The target was an Asp23/Gls24 family envelope stress response protein from Beutenbergia cavernae, or possibly one domain of it. The site was a mostly helical surface with an adjoining patch of loops, and the binder was a nanobody.

Target sequence: MPSPASRGRLVVTERALGKVVRHVLRDAPGVATSHAPRVACDIAGDRARIDVDVAIEWPRPAVEVCQAVVDALRSRLPREAGLQPDHIELTVVDVVAPAATATRRVE

Starting nanobody: QVQLQESGGGSVQAGGSLKLSCAASGRTIRLYTIGWFRQAPGQDREFVATISHRGGTNYADSVKGRFTISRDNAKNTGYLQMNSLKPEDTAVYYCAAGAGRNLLEEEDFNYWGQGTQVTVSS

Predicted structure:
Amino acid sequence: MPSPASRGRLVVTERALGKVVRHVLRDAPGVATSHAPRVACDIAGDRARIDVDVAIEWPRPAVEVCQAVVDALRSRLPREAGLQPDHIELTVVDVVAPAATATRRVE
Amino acid sequence: QVQLQESGGGSVQAGGSLKLSCAASGRTIRLYTIGWFRQAPGQDREFVATISHRGGTNYADSVKGRFTISRDNAKNTGYLQMNSLKPEDTAVYYCAAGAGRNLLEEEDFNYWGQGTQVTVSS
């Protein structure tokens, strides 16, 4: 029986998976890039459980952004990390609004 | 959860035009890239065109200049205008929707339509 090491098997740590998840989030439309997302990953074999806290950009509806994020993780993690994300939990923890209206108040 | 339905296929003479539609239901796809792929009998499915959520487009070399992809997010619908059709364009055309950037491979797309036949007679 050939060993996994002799076939060049890729092993991805939970820390490395977290970086891949963060990269996917930065490419996702409507995710606020001004906040570092909290990412927790748990790997079991070729499967992963992923919990993410995200901030979204005003005025994007949170449901639409979250749906696109889940789909992006499901398509990209098998390709980029070799893992199936069989559980994905997103929590919206902030909404980032444009700052321009707050700085224009008349004195 | 997203259903995609193609329409507008049919038969046309070489040099003719067709406009395909891809209506999405279930959820809005305005944050998704819309893509068109095609498959001729006995061939692998091939990339035709994509349009990103911001409107950036990519085309296969074989269709560039003849095909135009567009979208109407208010109608939750994508379109493929096909001009100067050739017999080589005969295929089943598939609409797809996927999240992310630079989606050119079929594995990048989460949702697929059933396909619509386009037949171009010489």
């Amino acid at each position: 029986m050939p060993s996994p090491a002799s076939r060049g098997r890729l092993v991805v740590t939970e820390r490395a998976l977290g970086k891949v998840v963060r990269h996917v989030l930065r490419d996702a439309p409507g995710v606020a890039t001004s906040h570092a997302p909290r990412v927790a990953c748990d790997i079991a074999g070729d499967r992963a459980r992923i919990d993410v806290d995200v901030a979204i950009e005003w005025p994007r509806p949170a449901v639409e952004v979250c749906q696109a994020v889940v789909d992006a993780l499901r398509s990209r993690l098998p390709r980029e990390a070799g893992l199936q994300p069989d559980h994905i939990e997103l929590t919206v923890v902030d909404v980032v609004a444009p700052a321009a209206t707050a700085t224009r108040r008349v004195e | 959860q997203v259903q995609l339905q193609e329409s507008g296929g049919g038969s046309v003479q070489a040099g003719g035009s067709l406009k395909l539609s891809c209506a999405a239901s279930g959820r809005t796809i305005r944050l998704y890239t819309i893509g068109w792929f095609r498959q001729a009998p006995g061939q692998d499915r091939e990339f035709v065109a994509t349009i990103s959520h911001r409107g950036g487009t990519n085309y296969a070399d074989s269709v560039k200049g003849r095909f135009t992809i567009s979208r109407d997010n208010a109608k939750n619908t994508g379109y493929l205008q096909m001009n100067s059709l050739k017999p080589e364009d005969t295929a089943v055309y598939y609409c797809a929707a996927g999240a992310g950037r630079n989606l050119l491979e079929e594995e990048d797309f989460n949702y697929w339509g059933q396909g619509t036949q386009v037949t171009v007679s010489s």

Residues are numbered sequentially along each chain, without an antibody numbering scheme. All structures and outcomes here were predicted by a model, and none was tested experimentally.

Along the target's helical surface lay the acidic E64 and D71, the polar Q67, the nonpolar V65, A68 and A72, and the basic R79, with P29 and R60 in the loops. The nanobody approached mainly through CDR1 and CDR3. Each mutant was compared with the parent sequence, the best design up to that point.

## Mutant 1

T28I+Y32H+N110S was far less likely to bind than the parent sequence, by the model. In CDR1, T28 had rested against the target's E64, while Y32 and CDR3's N110 had hydrogen bonded to its D71. The shorter histidine and serine may have fallen short of that aspartate, but the mutant could not be placed reliably.

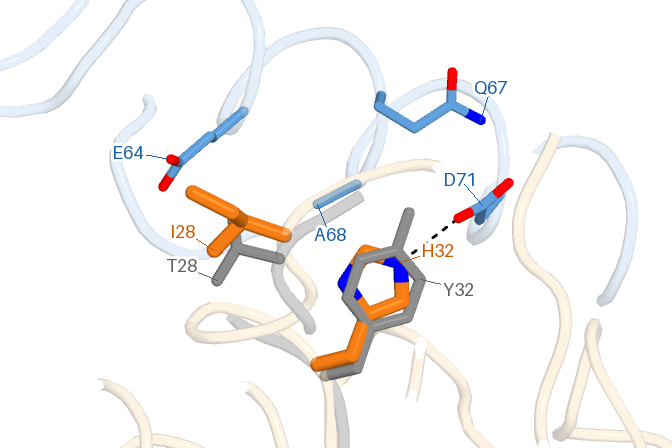
Y32H and T28I near the target's E64, A68 and D71, with old side chains gray, new ones orange and target residues blue. In every panel, a dashed line is a polar contact in that particular model; the text counts only contacts that most of the models share.

## Mutant 2

With I29L+A99N, the predicted chance of binding fell sharply, and no dependable pose emerged. The binder's I29 had made no steady contact, whereas A99 in CDR3 sat against the target's A68, D71 and A72. A polar amide probably suited those alanines poorly, though I29L could also have disturbed CDR1.

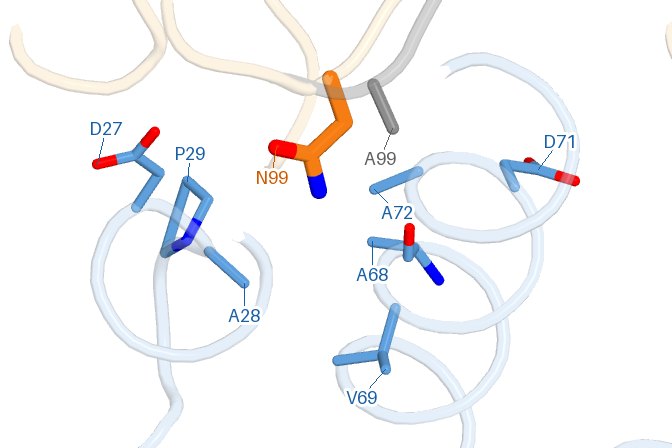
A99N beside the target's A68, D71 and A72.

## Mutant 3

The model judged D108E+Y111W much less likely to bind. In CDR3, D108 had formed a salt bridge with the target's R79, and Y111 a hydrogen bond with its D71. Glutamate keeps the charge, but tryptophan is bulkier and lacks tyrosine's hydroxyl, making it the likelier culprit in a complex too uncertain to inspect.

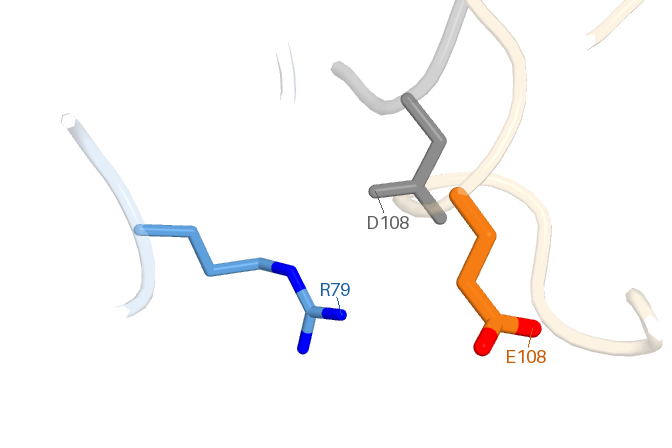
D108E beside the target's R79.

## Mutant 4

R27K+R30K+D108E came out less likely to bind. K27 kept the hydrogen bond to the target's Q67 but lost arginine's packing there and its salt bridge to D71, plausibly the main cost. K30 still paired with the target's E64, without arginine's close approach to the like-charged R60. E108 held the bridge to R79 and added packing, so glutamate could evidently fit there.

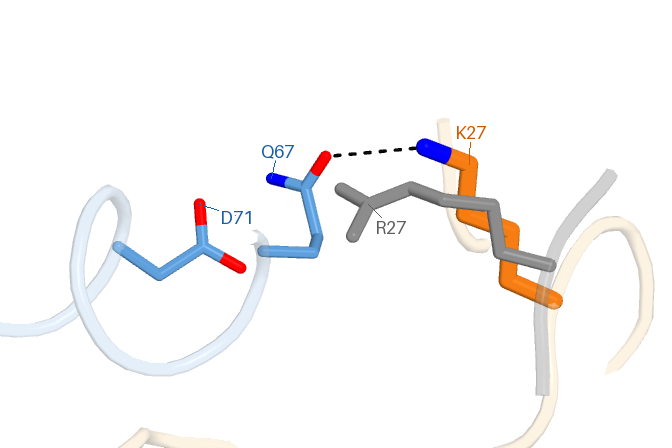
R27K near the target's Q67 and D71.

## Mutant 5

For R27E+E107I, binding became far less likely in the model, which found no convincing arrangement. The binder's E107 had only grazed the target's S75. Position 27, however, had supplied a positive partner for the target's D71, and reversing that charge presumably turned attraction into repulsion.

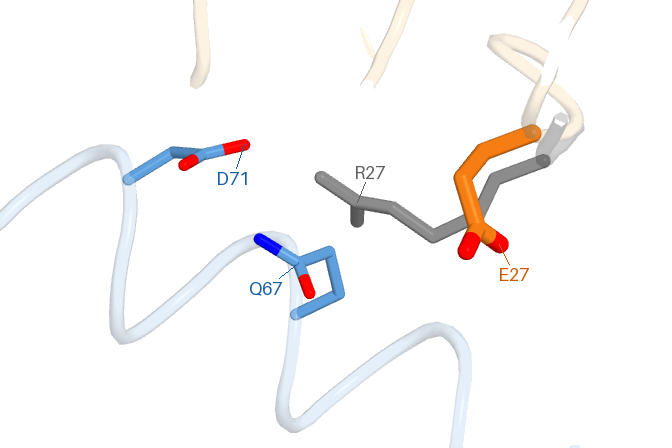
R27E near the target's Q67 and D71.

## Mutant 6

R27H+L31V+H53K also lowered the predicted likelihood of binding greatly, leaving the pose uncertain. Histidine is shorter than R27 and mostly neutral, a poor partner for the target's D71. L31 had nestled among the target's P29, R60, E64 and V65, a space valine might underfill. In CDR2, lysine replaced a ring that had leaned on that same proline.

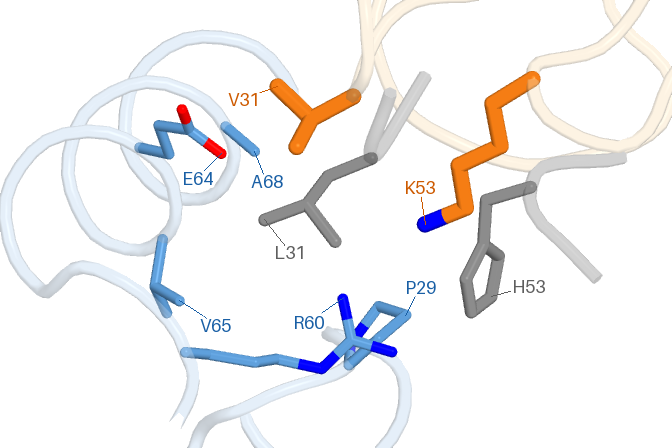
L31V and H53K near the target's P29, R60, E64 and V65.

## Mutant 7

By the model, L31F+R101Y was much less likely to bind, and its placement was unreliable. Phenylalanine may have been too broad for the leucine's niche by the target's P29 and V65. Tyrosine also removed a positive charge from CDR3, where R101 had touched the target's D27.

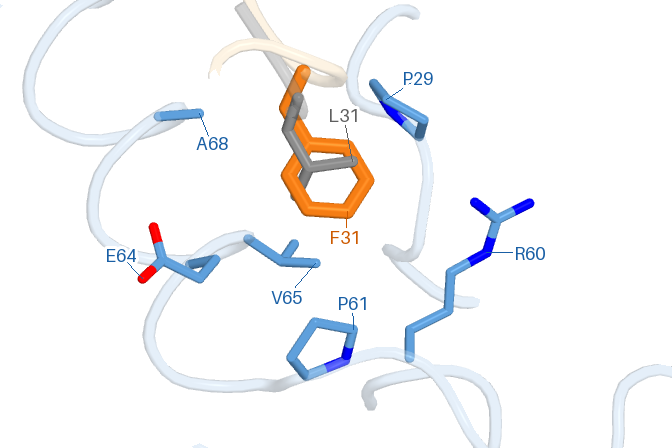
L31F among the target's P29, R60, E64 and V65.

## Mutant 8

A steep drop in the predicted odds of binding followed Y32R+D108G+N110S, with no settled pose. Arginine might complement the target's D71, but it sacrificed the ring that had covered A68. Glycine abolished the salt bridge to the target's R79, and serine shortened the side chain that had bonded to D71's backbone.

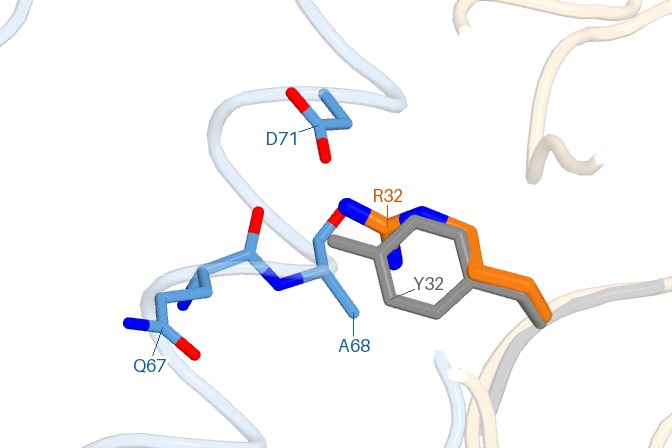
Y32R, laid onto the parent sequence's pose, near the target's Q67, A68 and D71.

## Mutant 9

L31I+Y32A+N110R was rated far less likely to bind. Alanine stripped away both the ring and the hydroxyl that Y32 had offered the target's A68 and D71. Isoleucine changed the branching at position 31, and arginine put a long, charged chain in place of N110's compact amide. Without a trustworthy complex, these effects could not be separated.

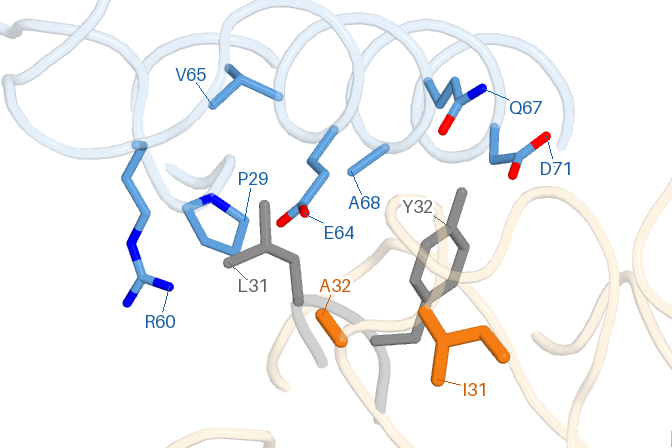
L31I and Y32A, laid onto the parent sequence's pose, near the target's P29, V65, A68 and D71.

## Mutant 10

The model gave L31N+D108N+Y111E a much lower chance of binding and no clear docking position. Asparagine brought a polar group into the leucine's partly nonpolar niche and neutralized the partner of the target's R79. E111 would have set an acid beside the target's D71, where tyrosine had made a hydrogen bond.

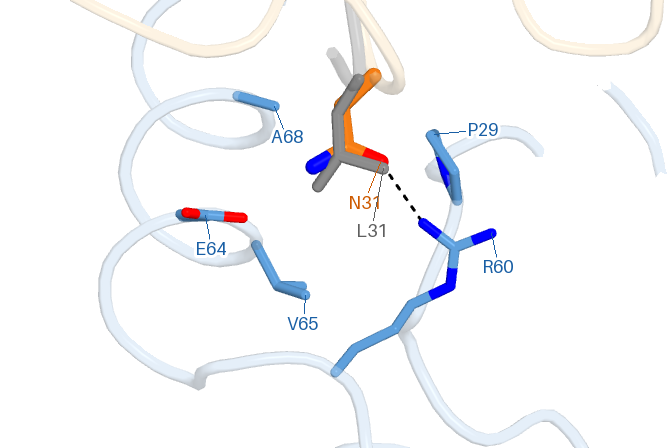
L31N among the target's P29, R60, E64 and V65.

## Mutant 11

T28S+G56D+N102G left the predicted likelihood of binding about the same, and the parent sequence stayed. Serine, lacking threonine's methyl, only brushed the target's E64, suggesting that this packing mattered little. Binder positions 56 and 102 made no steady contact before or after.

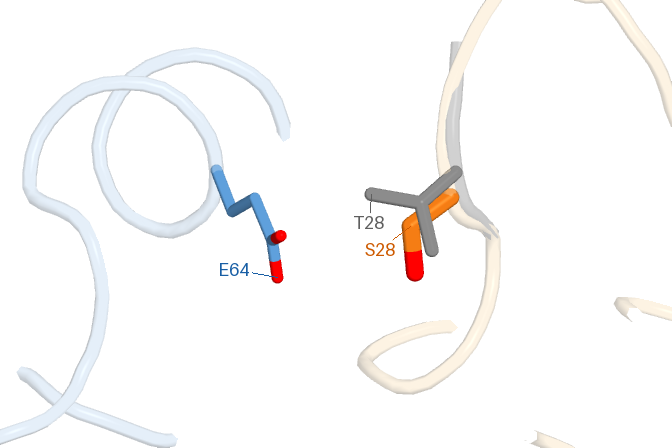
T28S beside the target's E64.

## Mutant 12

L31M+Y32F+Y111N made binding far less likely, by the model, and yielded no credible pose. Phenylalanine removed Y32's hydroxyl and asparagine removed Y111's reach, so the tyrosine hydrogen bonds to the target's D71 were probably lost together. Flexible methionine may also have fitted less neatly than leucine.

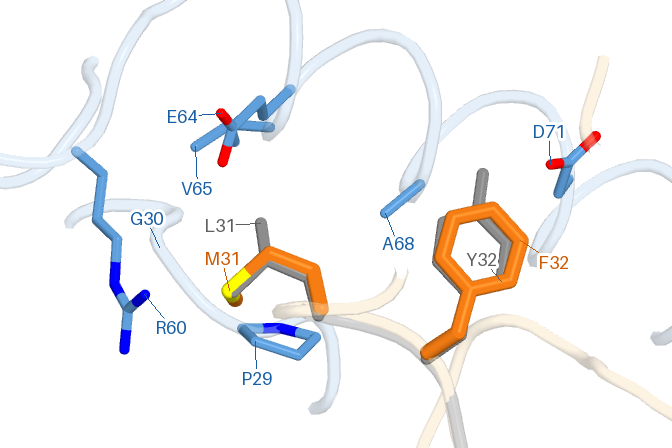
L31M and Y32F, laid onto the parent sequence's pose, near the target's P29, V65, A68 and D71.

## Mutant 13

A99V+E105D was more likely to bind, by the model, and became the parent sequence. V99 lay against the target's A68 and A72 but no longer against D71, presenting more nonpolar surface to the alanines. D105 formed a salt bridge with the target's R79, where E105 had made no steady contact. Either CDR3 mutation could have supplied the gain.

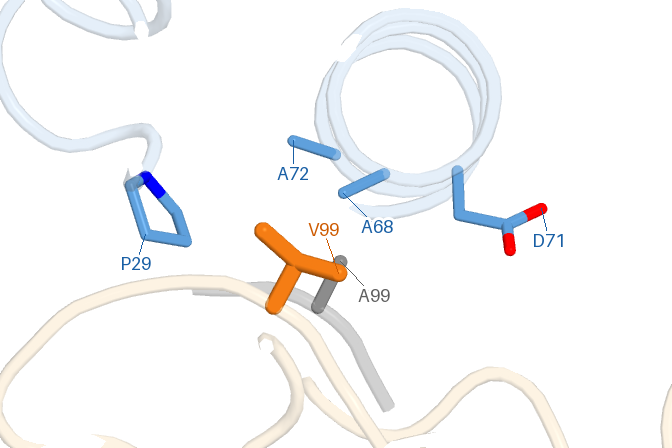
A99V beside the target's A68, D71 and A72.

## Mutant 14

Against this new parent sequence, G100V+D105N+N110R was much less likely to bind in the model. N105 lost the salt bridge and only skimmed the target's R79. R110 gained a bridge to the target's D71 but gave up the backbone hydrogen bond and approached the like-charged R74. V100 made no steady contact, while the binder's R101 now paired with the target's D27 and pressed against its R76. Repulsion and lost bonds may have outweighed the new pairs.

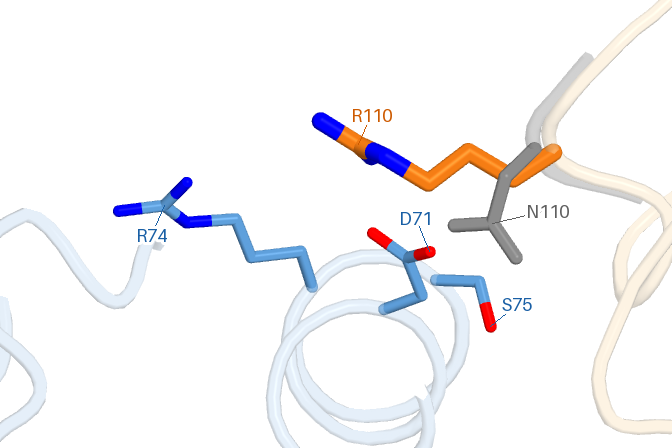
R110 from N110R near the target's D71, R74 and S75.

## Mutant 15

Predicted binding became far less likely with L31F+V99I+R101P, and the pose was doubtful. Phenylalanine again enlarged position 31, while isoleucine may have crowded the target's A68 and A72. R101 had only grazed the target's D27 in this parent sequence, but proline could have reshaped CDR3.

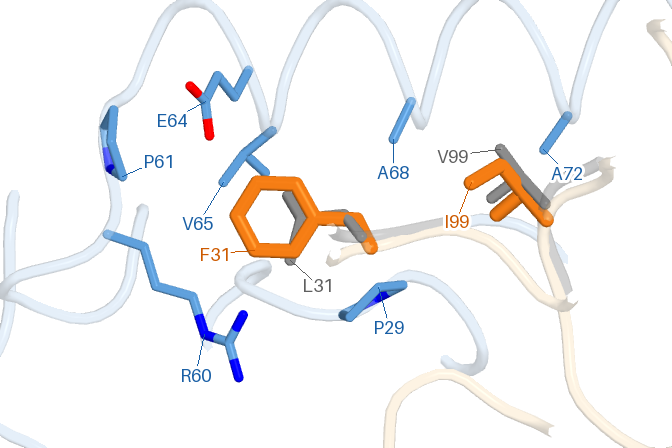
L31F and V99I near the target's P29, V65, A68 and A72.

## Mutant 16

L31P+G100E fared far worse in predicted likelihood of binding, with no reliable placement. Proline removed leucine's reach toward the target's P29 and V65 and would constrain CDR1. The binder's G100 had no steady contact, but glycine's backbone freedom may have helped CDR3 position V99.

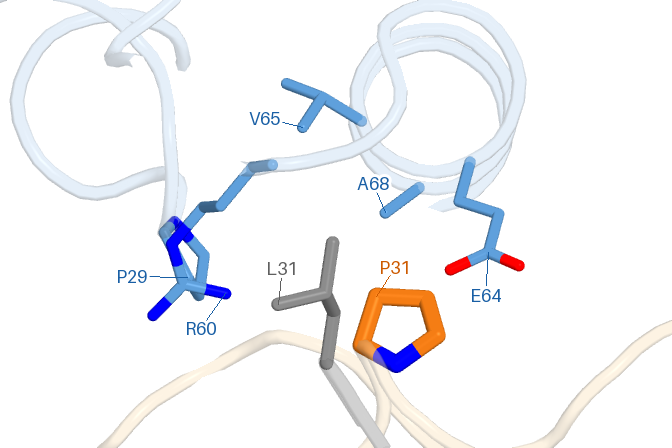
L31P among the target's P29, R60, E64 and V65.

## Mutant 17

The model found S52D+G56D+D108Q more likely to bind, and it became the parent sequence. Neither CDR2 position made steady contact before or after, and G56D had already appeared in a mutant with no net change. Q108 traded the salt bridge to the target's R79 for packing against it, showing that an acid was dispensable here. The contacts did not explain the improvement.

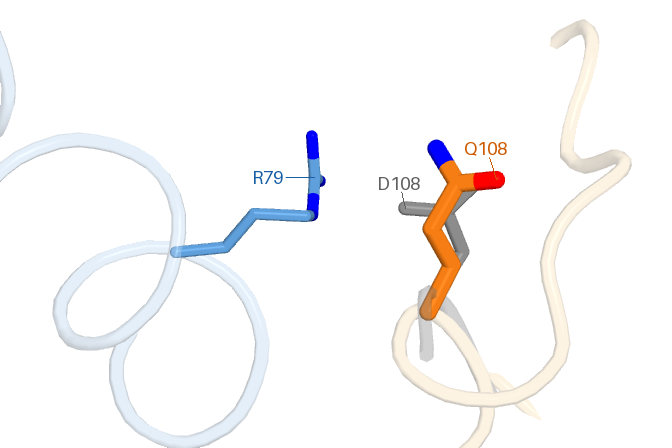
D108Q beside the target's R79.

## Mutant 18

With Y32Q+N110Y, the modelled chance of binding dropped steeply and the pose became uncertain. Glutamine could not reproduce Y32's flat contact with the target's A68 and D71, and tyrosine was probably too large to keep N110's hydrogen bond to the backbone of D71.

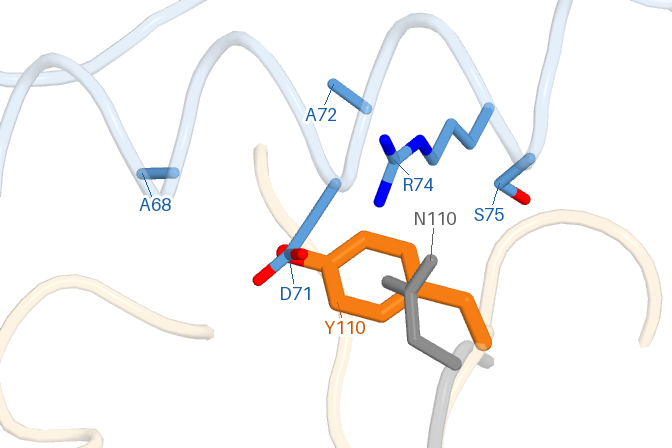
N110Y near the target's D71, R74 and S75.

## What the target wants

The best design was mutant 17, carrying S52D+G56D+A99V+E105D+D108Q. By the model it was far more likely to bind than the starting nanobody, although its interface was predicted with only moderate confidence.

Final sequence: QVQLQESGGGSVQAGGSLKLSCAASGRTIRLYTIGWFRQAPGQDREFVATIDHRGDTNYADSVKGRFTISRDNAKNTGYLQMNSLKPEDTAVYYCAAGVGRNLLDEEQFNYWGQGTQVTVSS

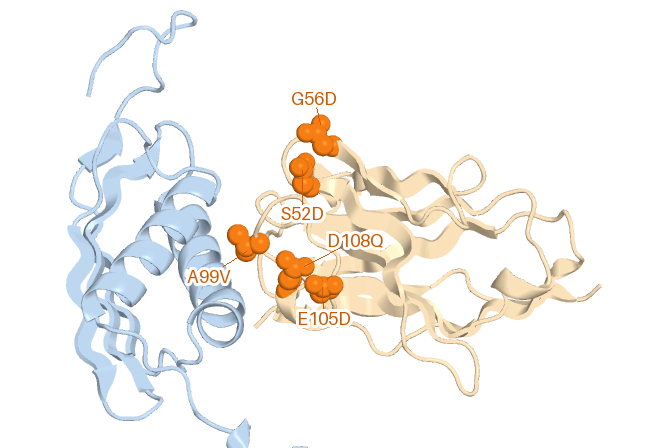
The final complex, with the target pale blue, the binder pale orange and side chains that differ from the start as orange spheres.

The predictions favored surrounding the target's D71 with complementary partners: the binder's R27 for a salt bridge, Y32 and Y111 for hydrogen bonds and packing, and N110 for the backbone. They also favored a positive side chain at binder position 30 facing the target's E64, leucine at 31 in the niche by P29 and V65, and a small nonpolar residue, valine in the best design, at 99 over A68 and A72. The binder's T28 and H53 added peripheral packing, and position 28 appeared to tolerate serine.

Near the target's R79 the preference was less clear. Glutamine served at binder position 108, and D105 was retained, although its salt bridge was not among the final contacts.

The predictions argued against acids facing the target's D71, a positive charge near its R74, replacing either interface tyrosine, reshaping the binder's L31, and polar or larger side chains at 99. Since every mutant combined mutations, these preferences remain inferences rather than isolated effects.